Scientist: The target is a bacterial HEPN AbiU2-like domain-containing protein, with this sequence: MFTVDSNFIGEFKTGDNINYNLKVLSVLYQSQCDAPSEDAPLFCKPIIISLTSVVEALLHDLFYRINNFTSEGVENIADEVLEAVREKTLDQFATYIDGAKKHKLLGEDDDLYDELHALRQVRNRIHIQNAKQILDRDEVRVFTPACQESAELALEQVIKHVSSSYMRSDFTQGYVDDFQLPWEERLTDEM

The starting minibinder is: SSYEDHKETAENLKKLTKKMSLEDLEEIADVIYDIKKLLKLLKKYSKKYGYEKEYEAILKFFEKYGNDGIALMEAAVIKEIKKQRQ

Predicted starting complex, target first:
Amino acid sequence: MFTVDSNFIGEFKTGDNINYNLKVLSVLYQSQCDAPSEDAPLFCKPIIISLTSVVEALLHDLFYRINNFTSEGVENIADEVLEAVREKTLDQFATYIDGAKKHKLLGEDDDLYDELHALRQVRNRIHIQNAKQILDRDEVRVFTPACQESAELALEQVIKHVSSSYMRSDFTQGYVDDFQLPWEERLTDEM
Amino acid sequence: SSYEDHKETAENLKKLTKKMSLEDLEEIADVIYDIKKLLKLLKKYSKKYGYEKEYEAILKFFEKYGNDGIALMEAAVIKEIKKQRQ
Repeated sequence: MFTVDSNFIGEFKTGDNINYNLKVLSVLYQSQCDAPSEDAPLFCKPIIISLTSVVEALLHDLFYRINNFTSEGVENIADEVLEAVREKTLDQFATYIDGAKKHKLLGEDDDLYDELHALRQVRNRIHIQNAKQILDRDEVRVFTPACQESAELALEQVIKHVSSSYMRSDFTQGYVDDFQLPWEERLTDEM
Repeated sequence: SSYEDHKETAENLKKLTKKMSLEDLEEIADVIYDIKKLLKLLKKYSKKYGYEKEYEAILKFFEKYGNDGIALMEAAVIKEIKKQRQ
């Protein structure tokens, strides 16, 4: 379990609901840990869907801040980027990822943005009847421990980037509880 | 500067919200994204609790910085609600 500072959240209820979902994930991870080895992989689906939905909420909140605030919480975003984003309607997970990539809001590593799109497609399998997916039709082969690890890394990359790069002023510190991520941290500071 | 204006407004909001009852804070939270209703309630409660000077400064902040006022208000109101519910 590791903590990420929450002082980048623009809308309280979005941050509050992210914390609720991280608590749900904590229960799912504990249940996965306690389950017989033959049943432990069954938790991958709900875990991956929840991890990916938290990523979507983080991106939603970032674009909410860009679209709604004059200077509060957007000081670290160039004015030309703010103007360009504000001229468009970015309101879906796919368009959040594409907008973030275009404006390099999560950095310049194209692999991250590609992985976010891959996870978006995996999350869409919450619709069990979706036979037109480009993914394997067998859900056991989609919702794997390897995919769970990829979702954990993707969420860690996104949340740490937005926390470090788009932190709000000290005046908002603590209004959303800091995020407790219920898996082992993979991206540690060099000091 | 913009930082100093935001700091002053955050301090005025902290003064006002610290004195408010939980019921009054929750009423503000319910309308926080409707700026017309929010400012009407802020005027009402600033008068009720004796913070009319702080209200006038907060109003000037909203005129200059728009929705940044909503952002600072939400932080102050939610932090005080959390404190009072403990």

Colleague: All structures and outcomes here are a model's predictions, plausible but not confirmed by measurement.

Scientist: The first trial is A75→K, in the binder's fifth helix. What happens?

Colleague: A75 rests against target T172 and Y175. With lysine, the design ranks far worse than the start, and the model cannot place it reliably. A long, charged side chain probably fits poorly where a methyl group sat.

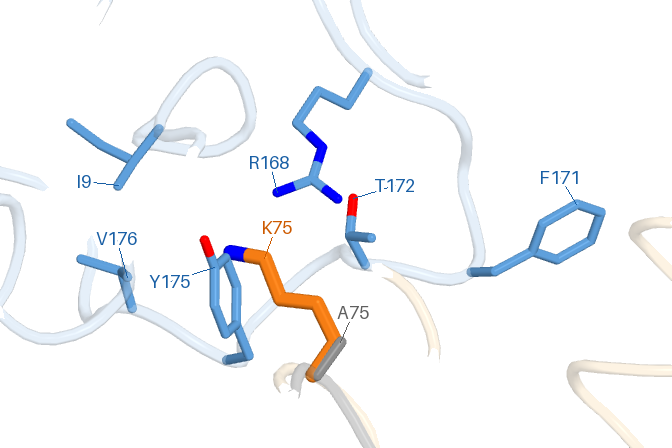
Binder A75→K overlaid on the earlier pose near target T172 and Y175, with the old side chain gray, the new one orange and target residues blue. Only one of the repeated predictions is pictured each time, with dashes for its possible hydrogen bonds; the text counts only contacts that most of the models share.

Scientist: What about an uncharged residue there, A75→M?

Colleague: This replaces the same methyl group against target T172 and Y175. The design is much less likely to bind, by the model, and has no dependable docking position. Since methionine is neutral, size looks like the problem it shares with lysine. A75 stays.

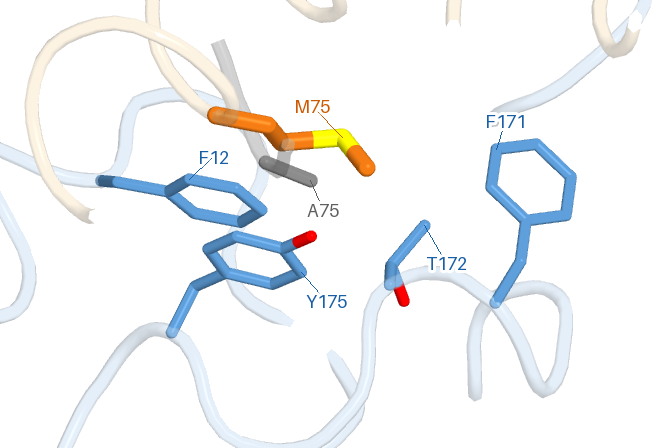
Binder A75→M beside target F12, F171, T172 and Y175.

Scientist: How does I35→R fare, in the binder's third helix?

Colleague: I35 has no lasting contact with the target. The mutant ranks better and becomes the incumbent, the design that subsequent mutations build on. R35 also stays off the target, though binder H6 gains a hydrogen bond to target S71. Arginine may suit a solvent-facing site better than isoleucine, but any link to that bond is indirect.

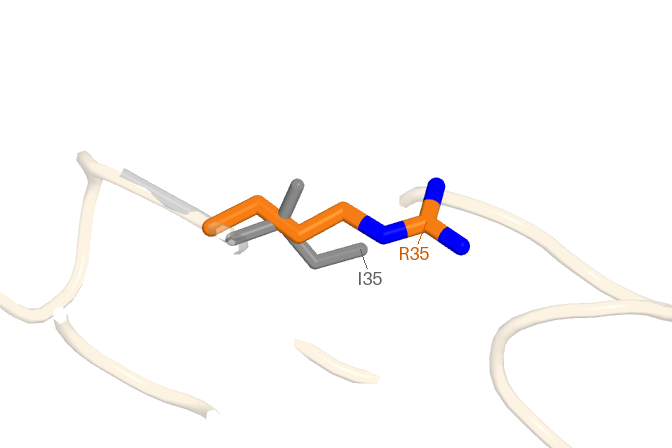
Binder I35→R, with no target residue near enough to draw.

Scientist: And adding A29→L, in the second helix?

Colleague: Binder A29 lies outside the interface. The leucine version is expected to be a stronger binder and takes over as incumbent. L29 does not engage the target either, so contacts don't explain the gain. A larger hydrophobic side chain might improve the binder's own packing.

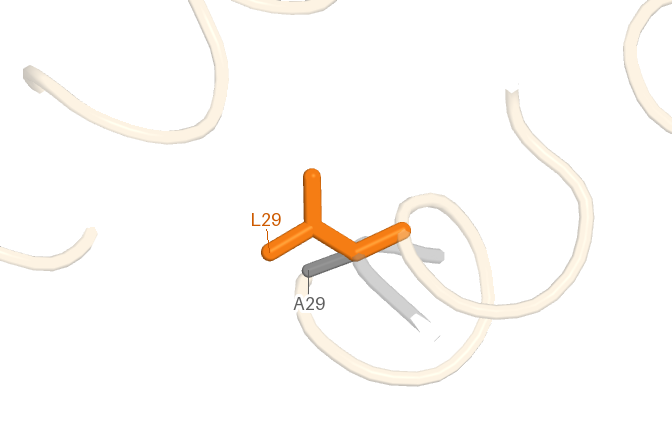
Binder A29→L, with no target residue within drawing range.

Scientist: What does Y33→R do, in a binder loop?

Colleague: In this incumbent, Y33 only grazes target E11 and Y64. The mutation is predicted to destabilize the complex greatly, so it is dropped. Yet R33 lies against E11, forms a salt bridge with it and hydrogen-bonds to Y64, while binder H6 and L72 gain contact with target F171. Those contacts don't account for the decline. Perhaps tyrosine supports the loop's shape in a way that a salt bridge cannot replace.

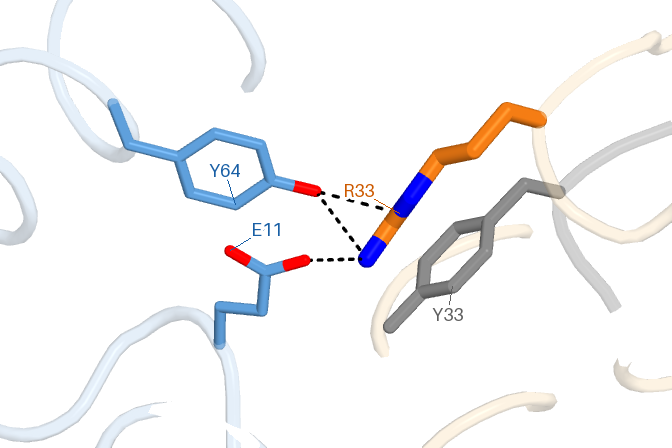
Binder Y33→R beside target E11 and Y64.

Scientist: Suppose Y33→R comes with L59→K in the fourth helix and Q84→R in the fifth?

Colleague: Binder Y33 brushes target E11 and Y64, while L59 and Q84 have no regular target partner. The combination ranks far below the incumbent and is discarded, with no trustworthy bound arrangement. Y33→R could be enough to explain this, and the effects of the other mutations cannot be separated.

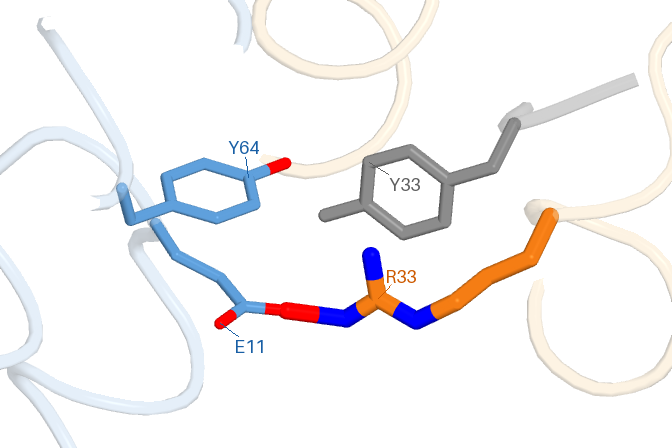
Binder Y33→R, from the combined trial, near target E11 and Y64.

Scientist: What about T17→V in the first helix, with M73→S and Q84→R in the fifth?

Colleague: None of these binder residues consistently touches the target. Together the mutations make the design more likely to bind, by the model, and all three join the incumbent. The new side chains remain off the interface, but binder H6 now leans against target E72. The helices may settle a little differently, though no single mutation can take the credit.

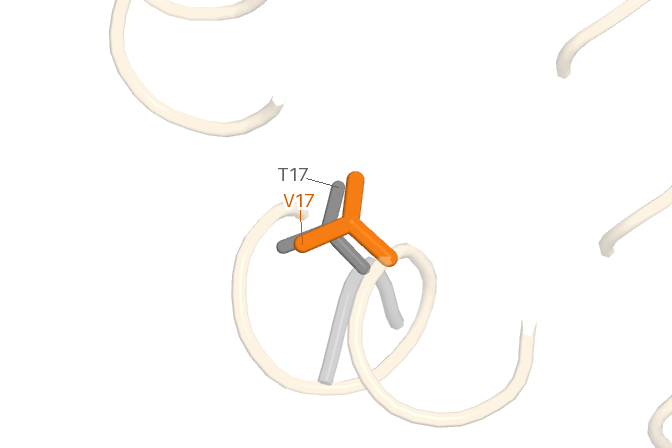
Binder T17→V, with no target residue close enough to show.

Scientist: How do Y33→Q, N67→I and L72→F do together?

Colleague: Binder Y33 now sits against target E11. In the fifth helix, binder N67 lightly touches target N68 and F69, and binder L72 skims target E72, R168 and T172. This variant is expected to be a much weaker binder and is set aside. Its placement is too uncertain to read contacts from. Losing the tyrosine, removing a polar amide or adding a bulky ring at the interface's edge could each contribute.

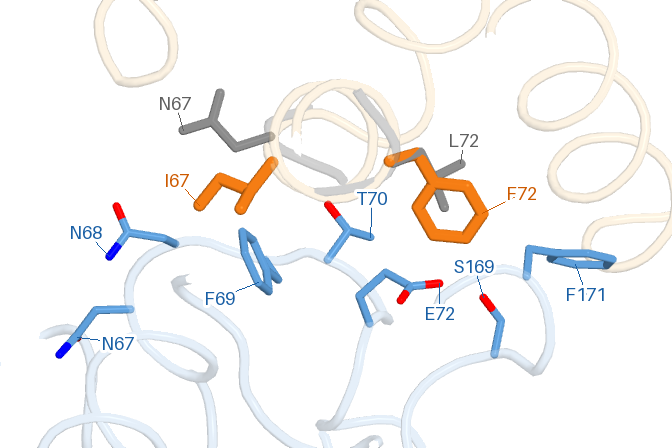
Binder L72→F and N67→I overlaid on the earlier pose, near target N68, F69, T70, E72 and F171.

Scientist: What happens with H6→D, in the binder's first helix?

Colleague: H6 hydrogen-bonds to target S71 and nestles against E72 and F171. With aspartate the design ranks far worse, so histidine stays. D6 keeps only the F171 contact. Binder D68 also loses its hydrogen bond to target S71, and binder A71 loses both its contact with target E72 and its backbone hydrogen bond to R168. A negative charge near E72 is probably repelled, and the loss of the ring may loosen this whole patch.

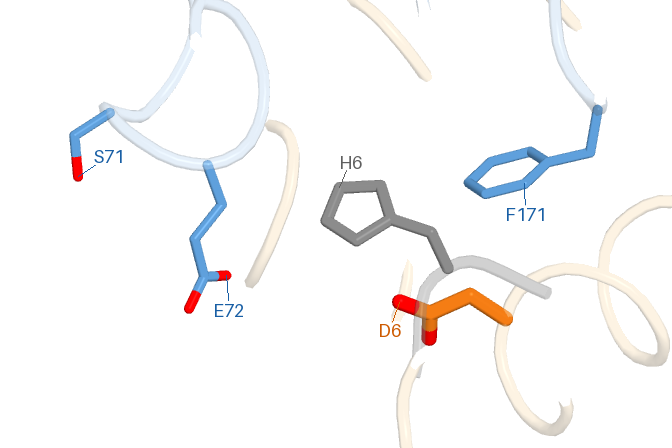
Binder H6→D beside target S71, E72 and F171.

Scientist: Back at binder position 29, what does L29→K do?

Colleague: L29 has no persistent target contact. Lysine makes the design less likely to bind, by the model, and leucine is retained. K29 doesn't engage the target either. Leucine outranking both alanine and lysine suggests that this site favors hydrophobic bulk for the binder's own fold.

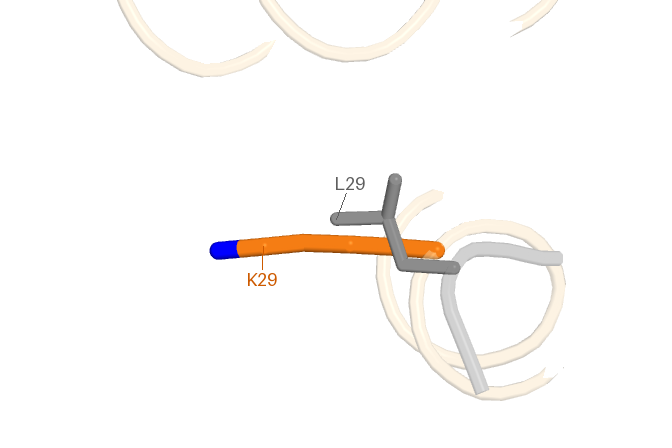
Binder L29→K, with no target residue near enough to appear.

Scientist: And K79→M, in the fifth helix?

Colleague: Binder K79 hydrogen-bonds to the backbone of target F171 and Q173 and lies along Y175. The mutant ranks about level with the incumbent, which keeps its place. M79 gives up the hydrogen bonds but touches target T172 and Y175. Nonpolar packing may roughly make up for the lost polar contacts.

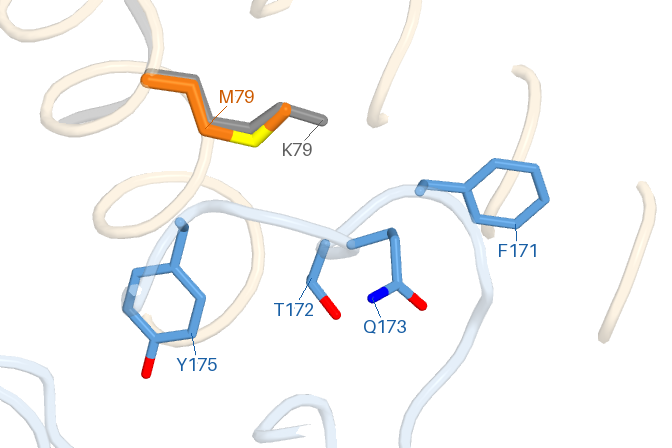
Binder K79→M with target F171, T172, Q173 and Y175.

Scientist: How does A75→H turn out?

Colleague: Binder A75 still sits against target T172 and Y175. Histidine is predicted to destabilize the complex and is not kept. H75 preserves those contacts and adds hydrogen bonds to the backbone of T172 and Q173, but binder K79 loses its bond to the backbone of target F171. As with lysine and methionine, making room for the larger side chain seems to cost more than it returns.

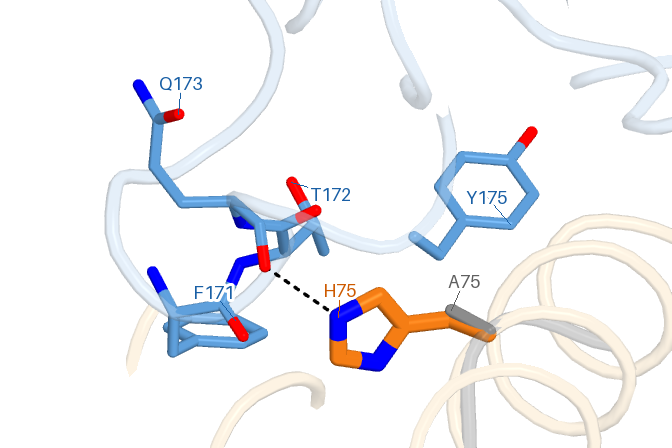
Binder A75→H among target F171, T172, Q173 and Y175.

Scientist: What about the charge reversal E56→K, in the fourth helix?

Colleague: Binder E56 has no stable partner on the target. The variant is about as likely to bind as the incumbent, by the model, and E56 remains. K56 finds no partner either, which probably explains why the sign of the charge matters little here.

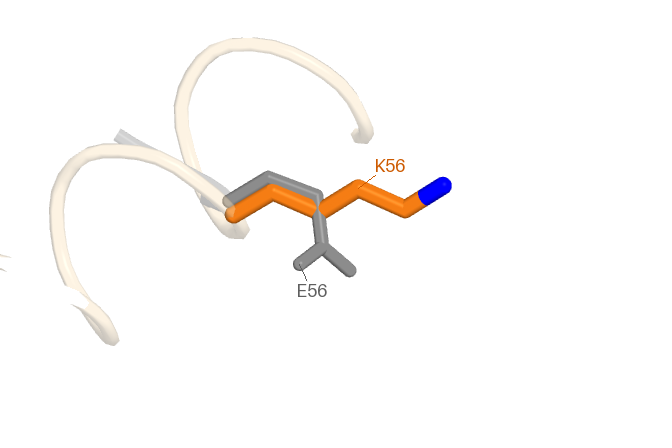
Binder E56→K, with no target residue close enough to include.

Scientist: What comes of combining H6→R, K7→L and A71→I?

Colleague: Binder H6 bonds to target S71 and touches E72 and F171, and its neighbor K7 also meets F171. In the fifth helix, binder A71 fits against target F69 and E72, with a backbone hydrogen bond to R168. The trio ranks far worse and is rejected, and the model finds no convincing way to dock it. Branched isoleucine may crowd the alanine's site, or arginine may disrupt the histidine's contacts, but this trial isolates none of the mutations.

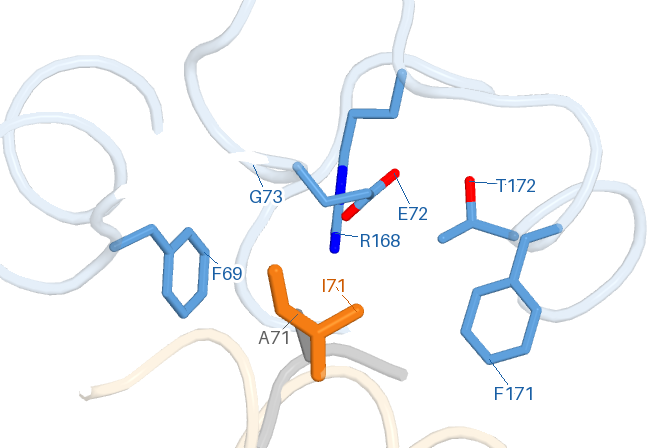
Binder A71→I near target F69, E72, R168, F171 and T172.

Scientist: How does Y33→R alone behave in the current incumbent?

Colleague: Here binder Y33 rests on target E11. The mutant is expected to be a far weaker binder, so tyrosine stays. This time no reliable bound structure emerges. Arginine faring poorly in both backgrounds suggests that simply matching E11's negative charge is not what this loop needs.

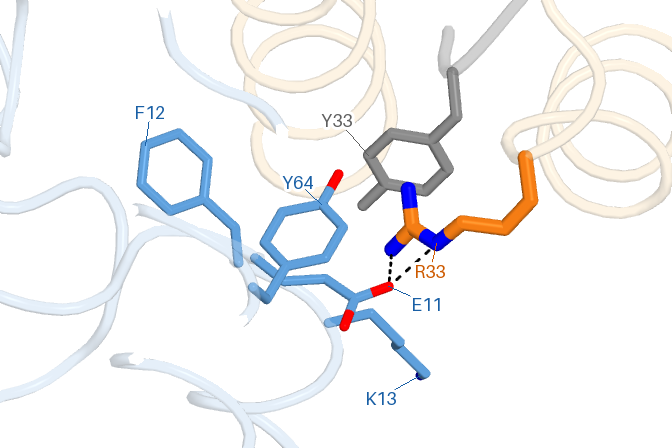
Binder Y33→R with target E11, F12, K13 and Y64.

Scientist: And Y33→W together with A75→R and K79→V?

Colleague: Binder Y33 touches target E11, A75 meets target T172 and Y175, and K79 lies along target Y175 while bonding to the backbone of F171 and Q173. The set is predicted to destabilize the complex severely, and the incumbent stands.

W33 leaves E11 for target Y64, N68 and F69, hydrogen-bonding to Y64. R75 keeps alanine's contacts and bonds to the backbone of target F171, T172 and Q173, whereas V79 scarcely reaches target G174 and Y175. Binder E74 gains a hydrogen bond to target Y175, and binder A71 loses touch with target E72. Bulk at position 75 is a plausible cause despite the new bonds, though the blame cannot be apportioned.

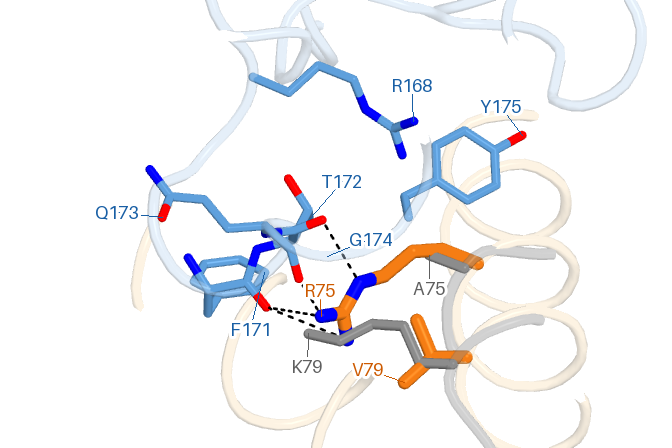
Binder A75→R and K79→V near target F171, T172, Q173, G174 and Y175.

Scientist: Which design is best overall?

Colleague: The one carrying T17→V, A29→L, I35→R, M73→S and Q84→R. It ranks far better than the start and has a confidently predicted interface, although none of those side chains steadily contacts the target. Its sequence is: SSYEDHKETAENLKKLVKKMSLEDLEEILDVIYDRKKLLKLLKKYSKKYGYEKEYEAILKFFEKYGNDGIALSEAAVIKEIKKRRQ

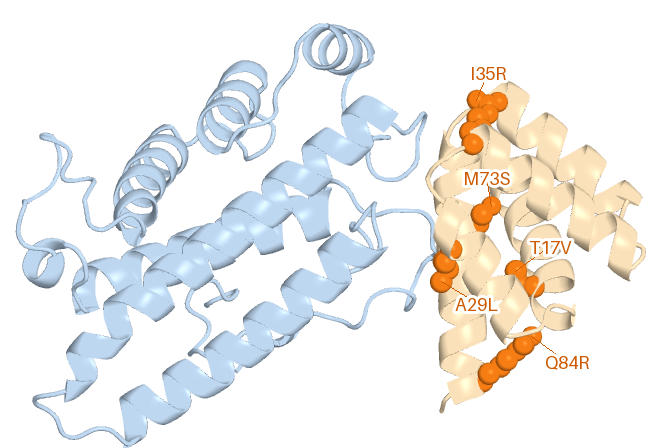
The whole final complex, with the target pale blue, the binder pale orange and side chains that differ from the start as orange spheres.

Scientist: So what does this target want from a binder?

Colleague: The predictions favor an interface carried mainly by the binder's fifth helix. Its acidic D68 hydrogen-bonds to the backbone of target T70, S71 and E72, and its E74 to that of target F12. Hydrophobic I78 lies against target F12 and Y175, and basic K82 forms a salt bridge with target D177. From the first helix, Y3, K7 and A10 gather around target F171. Those roles rest on the modelled structure, since no trial isolates them.

The trials favor small alanine at binder position 75, histidine at 6 and tyrosine at 33. Alanine probably suits 71 too, while 79 accepts the long side chain of either lysine or methionine. Away from the interface, the model prefers leucine at 29, arginine at 35, and V17, S73 and R84 as a group.

The predictions argue against bulk at 75, aspartate at 6, arginine at 33 and lysine at 29, even where the new side chain adds a hydrogen bond or salt bridge.